Mutations in a nanobody directed at the bacterial DNA-binding transcriptional regulator BolA

Target, BolA: MTTTTTRKDSIQSKLLHALAPVHLDVENESRMHSVPVGSETHFKVLVVSEAFRGLSPVERHRRVNEILREEFRAGLHALTIRAMTPDEWERQGGAGFQSPACLGGSKADPGAKSG

Starting nanobody, numbered sequentially along the chain: QVQLVESGGGLVQAGGSLRLSCTASGRTILIRDIAWFRQAPGKERDRVSAIFWYSARTWYHDSVKGRFTISRDNAKNTVYLQMNSLKPEDTAVYYCAAEYYSSSRYGGEYKYWGQGTQVTVSS

The two are predicted to dock like this:
Amino acid sequence: MTTTTTRKDSIQSKLLHALAPVHLDVENESRMHSVPVGSETHFKVLVVSEAFRGLSPVERHRRVNEILREEFRAGLHALTIRAMTPDEWERQGGAGFQSPACLGGSKADPGAKSG
Amino acid sequence: QVQLVESGGGLVQAGGSLRLSCTASGRTILIRDIAWFRQAPGKERDRVSAIFWYSARTWYHDSVKGRFTISRDNAKNTVYLQMNSLKPEDTAVYYCAAEYYSSSRYGGEYKYWGQGTQVTVSS
Repeated sequence: MTTTTTRKDSIQSKLLHALAPVHLDVENESRMHSVPVGSETHFKVLVVSEAFRGLSPVERHRRVNEILREEFRAGLHALTIRAMTPDEWERQGGAGFQSPACLGGSKADPGAKSG
Repeated sequence: QVQLVESGGGLVQAGGSLRLSCTASGRTILIRDIAWFRQAPGKERDRVSAIFWYSARTWYHDSVKGRFTISRDNAKNTVYLQMNSLKPEDTAVYYCAAEYYSSSRYGGEYKYWGQGTQVTVSS
């Protein structure tokens, strides 16, 4: 069944499949610019993935841009990217990636698996 | 938007094994993780194990670590809980639940639940 989706949905799907993130936030920022109502031309993404380990900031941006190549061809005009590893995310106060349920601030169970 | 169906429960002797299945259908693309919860009569529902949908990273409660293994079969949209060395205190209704990605940097919002499957461990 073909999907008829918004650009937000397409960006989400492509990033989820390509990067298997532990955190993903995709925001349409088009209305903060002088564009028609309902535009899907300006997006901000925060993507947290182990796939960024060992990549420089430039390489991470290139990786995200390549994943979203077809979105740029179809009308995506501007993309603000925050791409980090889970470790970097945790150092900035983000919830850790070791347990899905441990994402609400200080969690009592990081030692559930000793280690 | 996502439906979850559990199967595989039953009666087993202490020391035995069971494998639970949780099959997801509908809008599975936004699933962040699947978790297994259990609830014994008169007790609160507790999370037993969880697995990230895309990365397959796992988590286990201390009470089941080393005995239970959670896994995912991508082709079948199915998550399994292999339960070994079962004890009478593992007796409960087991539920699978799904959490979607959200804008919150915190998780723990399991909005979609299966019907539950009974696991009974006799001594």

All structures and binding outcomes described here were computed predictions, and none was measured experimentally.

The first step introduced W59L into CDR2, and predicted binding fell. Binder Trp59 had hydrogen-bonded to target Ser99 and rested against both that residue and Ala112. Leucine, which is smaller and has no side-chain donor, met target Phe97 instead. The nanobody shifted, and its Tyr106 parted from target Leu103. The new contact apparently did not make up for these losses, and the starting sequence remained the working design.

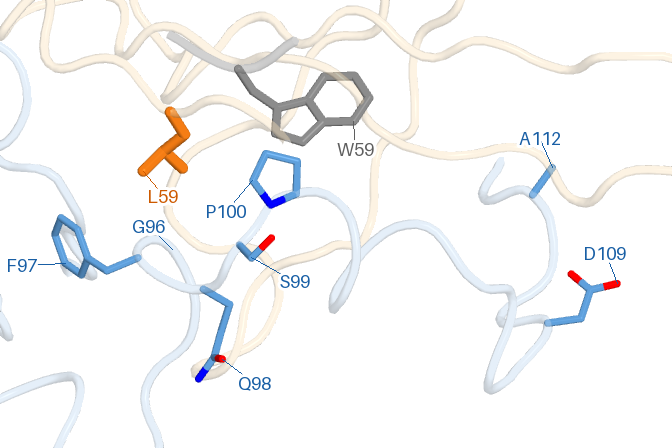
W59L is shown near target Phe97, Ser99 and Ala112, with the old side chain gray, the new one orange and target residues blue. The close-ups each come from a single predicted structure, whose polar contacts are dashed; the text goes by what most predictions agree on, which may be fewer bonds.

The predicted affinity conferred by F52G/E99N exceeded that of the working design. In CDR2, Phe52 had lain against target Val22 and Pro100, whereas glycine only grazed Phe97. Position 99 of CDR3 had no stable target contact before or after. The pose changed, giving binder Arg57 a salt bridge to target Glu90 and separating binder Tyr54 from target His17. Removing the ring may have let the loop settle differently, but neither mutation was tested alone. Both were carried forward.

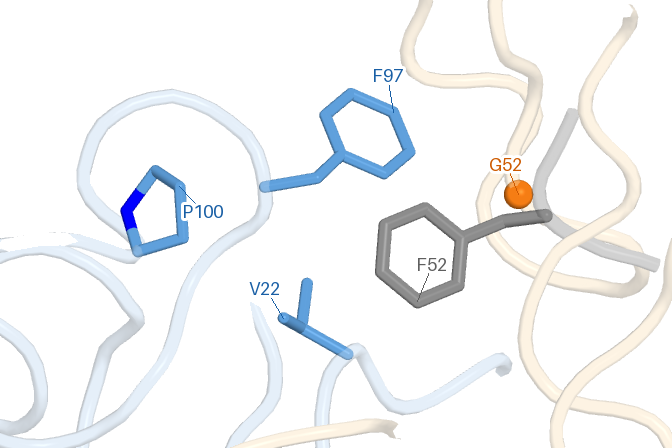
F52G is shown with target Val22, Phe97 and Pro100.

After S55N in CDR2, modelled binding moved upward. Serine had touched target Val22; asparagine sat against Ala20 and hydrogen-bonded to the target backbone at Ala20 and Pro21. As the nanobody repositioned, its Tyr54 regained target His17 and its Arg57 gave up the salt bridge. The amide probably had a suitable reach for the exposed backbone of this target loop, and S55N joined the working design.

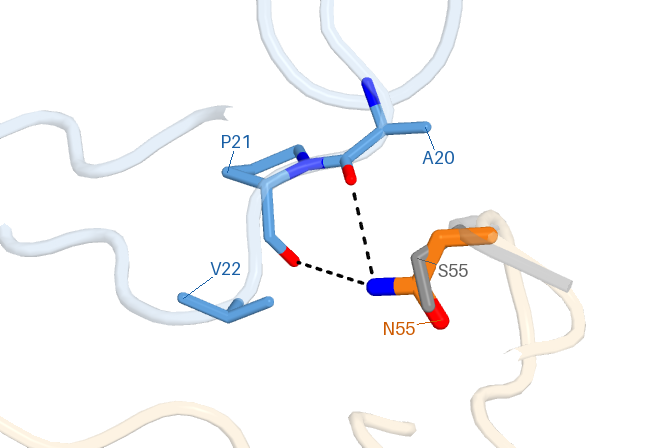
S55N is shown with target Ala20, Pro21 and Val22.

When Y54F/Y101K was present, the nanobody's predicted hold loosened greatly. In CDR2, Tyr54 had covered target Leu16, His17 and Ala20. In CDR3, Tyr101 had nestled among target Leu16, Pro21, His23 and Leu24, with a hydrogen bond to the Pro21 backbone. The variant could not be placed reliably, so its contacts were unknown. Either the lost hydroxyl at position 54 or the exchange of a ring for a charge at 101 could have been responsible, and the pair was dropped.

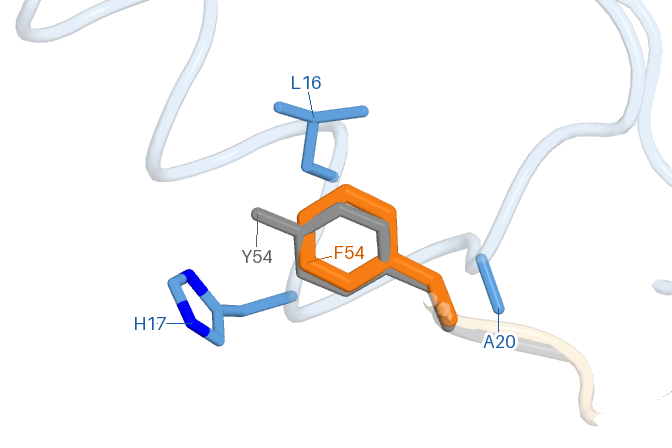
Y54F is laid onto the working design's pose beside target Leu16, His17 and Ala20.

With Y101Q in place, computed binding fell sharply, and no dependable pose emerged. This step isolated binder Tyr101. Glutamine is neutral and can form hydrogen bonds, so the loss suggested that the patch around target Leu16, Pro21 and Leu24 needed the broad ring, perhaps also to position the hydroxyl. Tyrosine was retained.

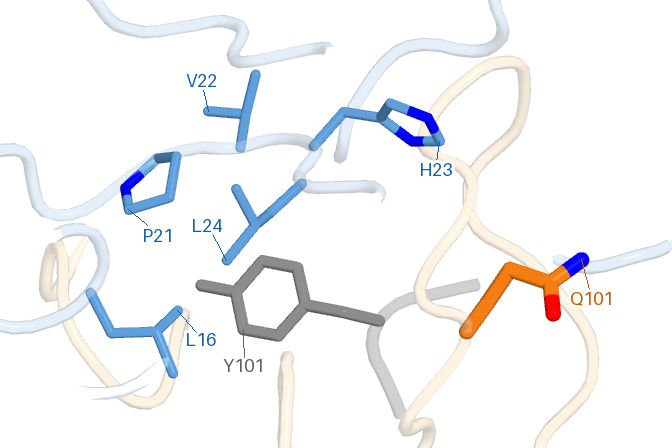
Y101Q is laid onto the working design's pose beside target Leu16, Pro21, His23 and Leu24.

The affinity predicted for N55E/E109G trailed far behind that of the working design. The pose shifted, and binder Glu55 merely brushed target Ala20 and Val22, without the backbone hydrogen bonds of asparagine. A carboxylate cannot donate to backbone carbonyls, which offered a likely explanation. Position 109 in CDR3 made no lasting target contact in either form, although glycine could have made the loop more mobile. Neither mutation was kept.

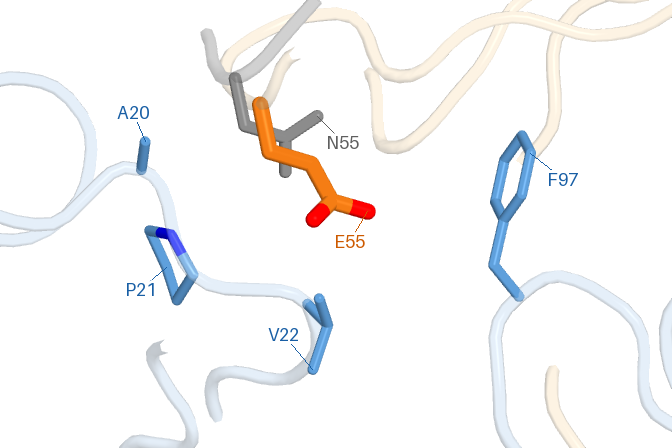
N55E is shown with target Ala20, Pro21, Val22 and Phe97.

Following I29L/S103D, modelled binding moved neither up nor down. In CDR1, Leu29 kept the isoleucine's contact with target Ser13 and added Leu16. In CDR3, Asp103 lost the serine's faint contacts with target His23 and Asp25. Elsewhere, binder Leu30 reached target Gln12, binder Tyr110 reached target Ala101, and framework Arg47 hydrogen-bonded to the backbone of target Ser99. These additions brought no net benefit, and the working design was unchanged.

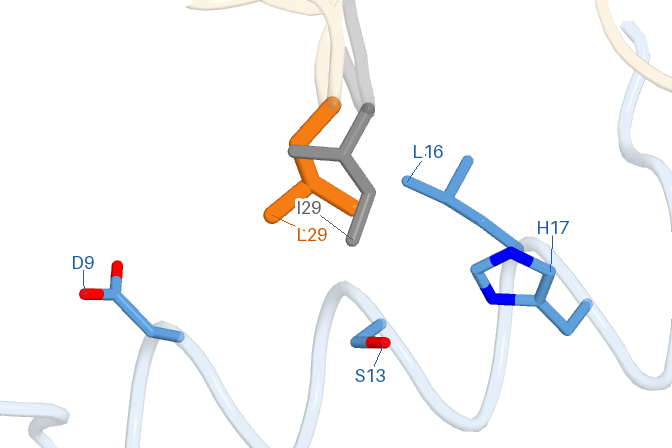
I29L is shown with target Asp9, Ser13, Leu16 and His17.

Once Y110L was introduced into CDR3, the predicted hold loosened. Neither side chain touched the target consistently, yet the pose moved, and binder Arg105 lost its contact with target Trp89 and its hydrogen bond to the Gln92 backbone. It also drew away from the like charge of target Arg82, which evidently did not compensate. The tyrosine may have supported the shape of CDR3, and it was retained.

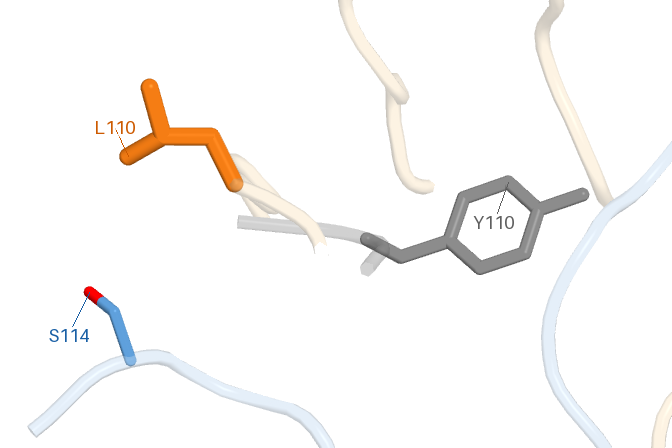
Y110L is shown near target Ser114, with the earlier binder laid onto the new pose.

With R32I/N55G, predicted binding dropped steeply. Arg32 in CDR1 had only skimmed target Val22, whereas binder Asn55 had been bonded to the backbone of target Ala20 and Pro21. The variant's position on BolA was uncertain. Loss of the amide was a plausible cause, but its effect could not be separated from that of replacing the arginine. Both mutations were discarded.

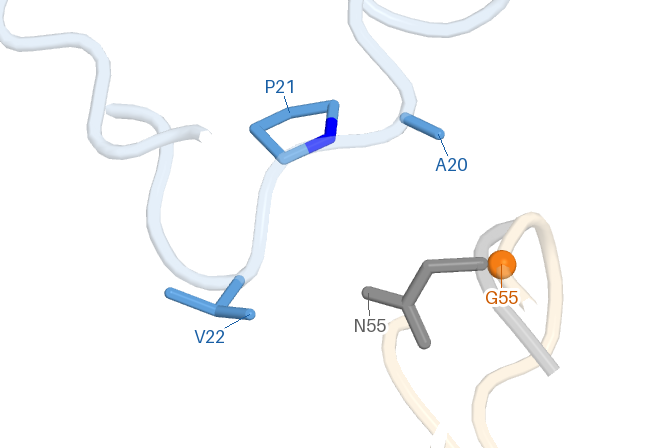
N55G is laid onto the working design's pose beside target Ala20, Pro21 and Val22.

The computed affinity with D33Y in CDR1 lay far below that of the working design. Aspartate had rested on target Phe97, and tyrosine kept that contact while extending to Leu103. The nanobody shifted, however, so that its Arg57 left target Val22 and its Trp59 left target Gln98. The large ring may have gained its own contact at the cost of displacing CDR2. Aspartate was kept.

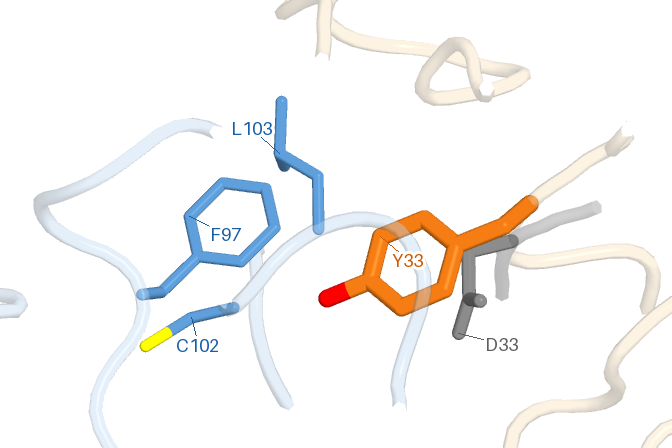
D33Y is shown with target Phe97, Cys102 and Leu103.

After I29L/D33L, modelled binding moved sharply downward. The original residues had contacted target Ser13 and Phe97, respectively, and no trustworthy pose was obtained for their replacements. Because I29L had been tolerated alongside S103D, suspicion fell on D33L, although it was not tested alone. Together with D33Y, this suggested that binder position 33 needed a small polar or acidic group despite its aromatic neighbor. The pair was set aside.

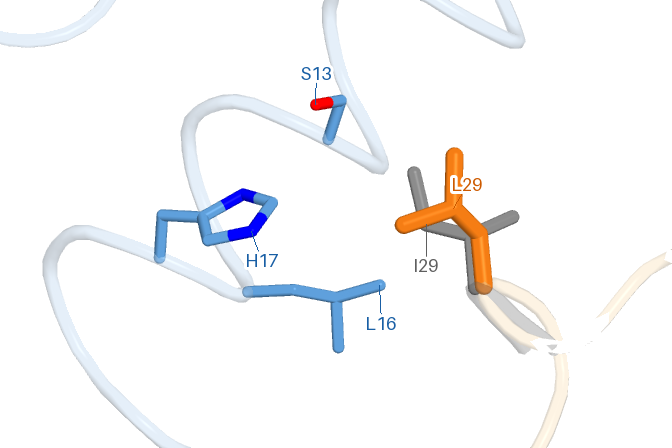
I29L is laid onto the working design's pose beside target Ser13, Leu16 and His17.

When R57Q was present in CDR2, the predicted hold stayed about the same. Arginine had lain across target Val22 and Phe97, and glutamine kept only Phe97. Binder Arg32 also reached that ring, while binder Arg105 was no longer close to target Arg82. A positive charge at position 57 therefore seemed dispensable, but the mutation was not adopted.

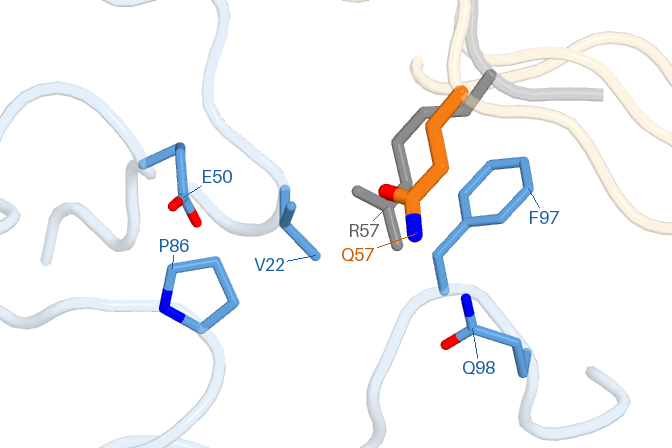
R57Q is shown with target Val22, Phe97 and Gln98.

With R57L in place, predicted binding rose. Leucine likewise kept target Phe97 and released Val22. In the adjusted pose, binder Ala50 and Trp59 left target Phe97, while binder Arg32 lay against it and hydrogen-bonded to the backbone of target Gly96. Binder Arg105 again parted from target Arg82, but that had also occurred with glutamine, without benefit. The likelier advantages were a nonpolar partner for the ring and the new backbone bond. R57L entered the working design.

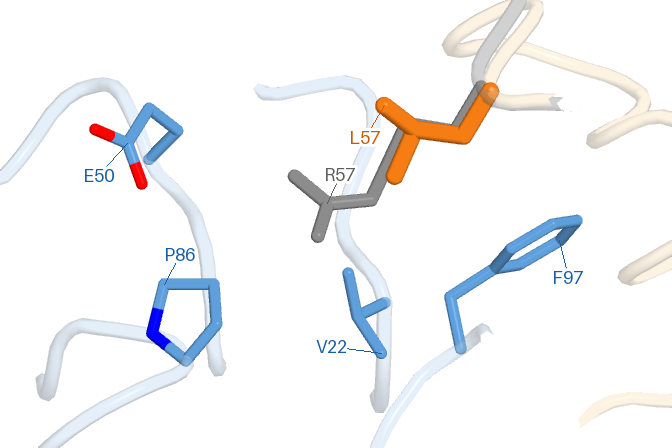
R57L is shown with target Val22, Glu50, Pro86 and Phe97.

The affinity expected with N55Q fell far short of that of the working design. Binder Asn55 had still been resting on target Ala20 and bonding to its backbone, whereas the variant could not be positioned with confidence. Glutamine carries the same amide one methylene farther out, so this site appeared to depend on reach as well as chemistry. Asparagine stayed.

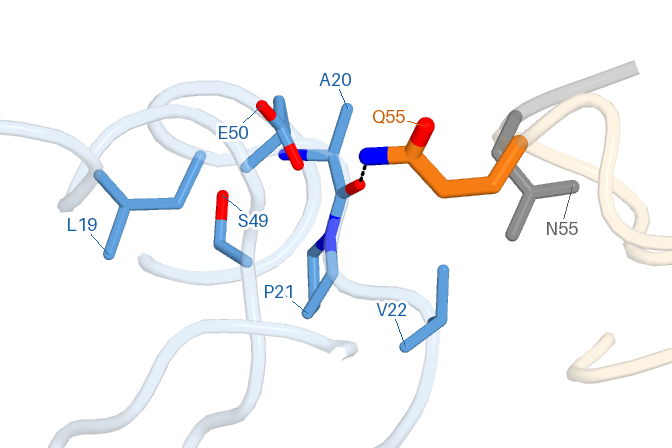
N55Q is shown with target Leu19, Ala20, Pro21 and Val22.

After S102H in CDR3, computed binding moved downward. Serine and histidine both made only marginal contact with target His23 and Leu24, so the contacts did not explain the decline. The mutation was not kept.

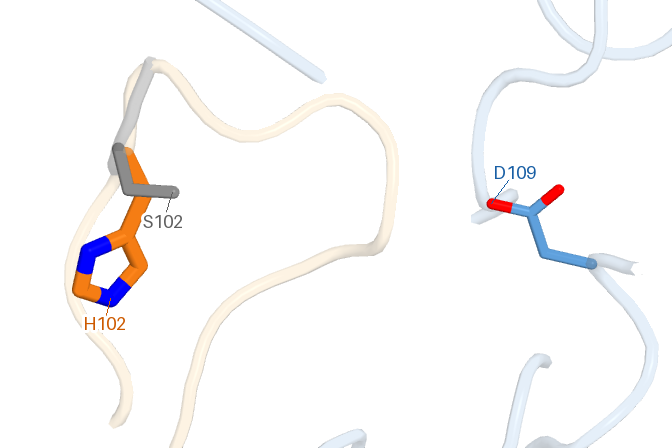
S102H is shown with target Asp109.

Once S104A was made in CDR3, the predicted hold weakened greatly, and no reliable pose was found. Serine had only glanced against target His23, too little to account for so large a loss. Its hydroxyl may have helped to organize the binder loop, and it was retained.

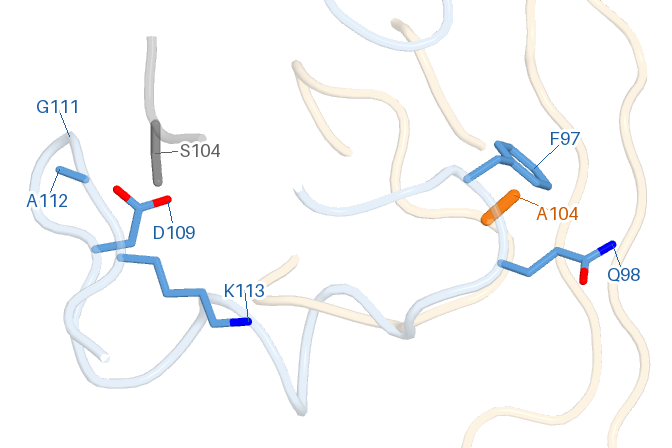
S104A is laid onto the working design's pose, with target Phe97, Gln98, Asp109 and Ala112 drawn.

With L57G/R105Q in place, modelled binding fell. Binder Gly57 scarcely reached target Phe97. In CDR3, Gln105 preserved the arginine's contact with target Trp89 and its main-chain hydrogen bond with Ala95, but lost the bond to the Gln92 backbone. The pose shifted, and binder Arg32 no longer bonded to target Gly96. Either mutation could have contributed, and neither was carried forward.

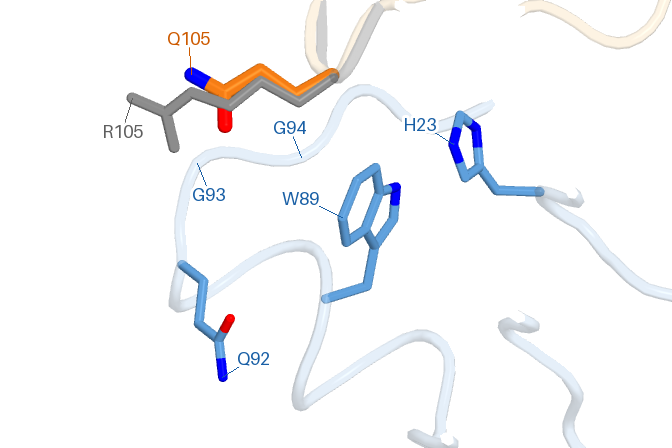
R105Q is shown with target His23, Trp89 and Gln92.

The best design overall combined F52G/S55N/L57 changes with E99N, that is, F52G/S55N/R57L/E99N, and was predicted to bind far better than the starting nanobody, with a confidently modelled interface.

Final nanobody: QVQLVESGGGLVQAGGSLRLSCTASGRTILIRDIAWFRQAPGKERDRVSAIGWYNALTWYHDSVKGRFTISRDNAKNTVYLQMNSLKPEDTAVYYCAANYYSSSRYGGEYKYWGQGTQVTVSS

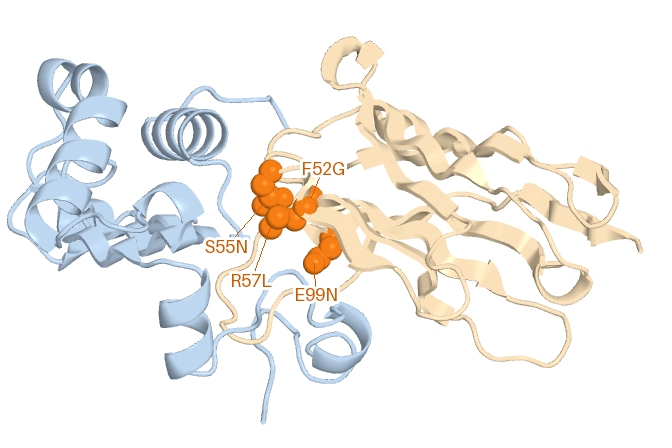
The final complex is shown with the target pale blue, the binder pale orange and side chains that differ from the start as orange spheres.

The predictions favored a binder that engaged two regions of BolA. Along target Leu16 to Leu24, they favored tyrosine at binder position 101, offering a broad ring and a hydrogen bond to the Pro21 backbone, and asparagine at 55, whose short amide reached the Ala20 backbone. Binder Tyr54 covered the end of the target helix, and farther along it binder Ile29 met Ser13 and binder Arg27 formed a salt bridge with Asp9, although none of these was tested alone.

From target Trp89 to Ala101, the interface centered on Phe97, surrounded by binder Arg32, Asp33 and Leu57. Nonpolar leucine was preferred at 57 over arginine or glutamine. Binder Arg105 lay against target Trp89 and bonded to the nearby backbone, while binder Trp59 and Tyr110 met target Gln98 and Ala101. Binder Gly52 and Asn99 were supported only as a pair.

The predictions argued against replacing binder Tyr101 or lengthening Asn55, and probably against removing its amide. They also disfavored larger hydrophobic residues at 33, leucine in place of the rings at 59 and 110, histidine at 102 and alanine at 104. Added contacts did not reliably improve predicted binding, and residues that hardly touched BolA were not necessarily free to change.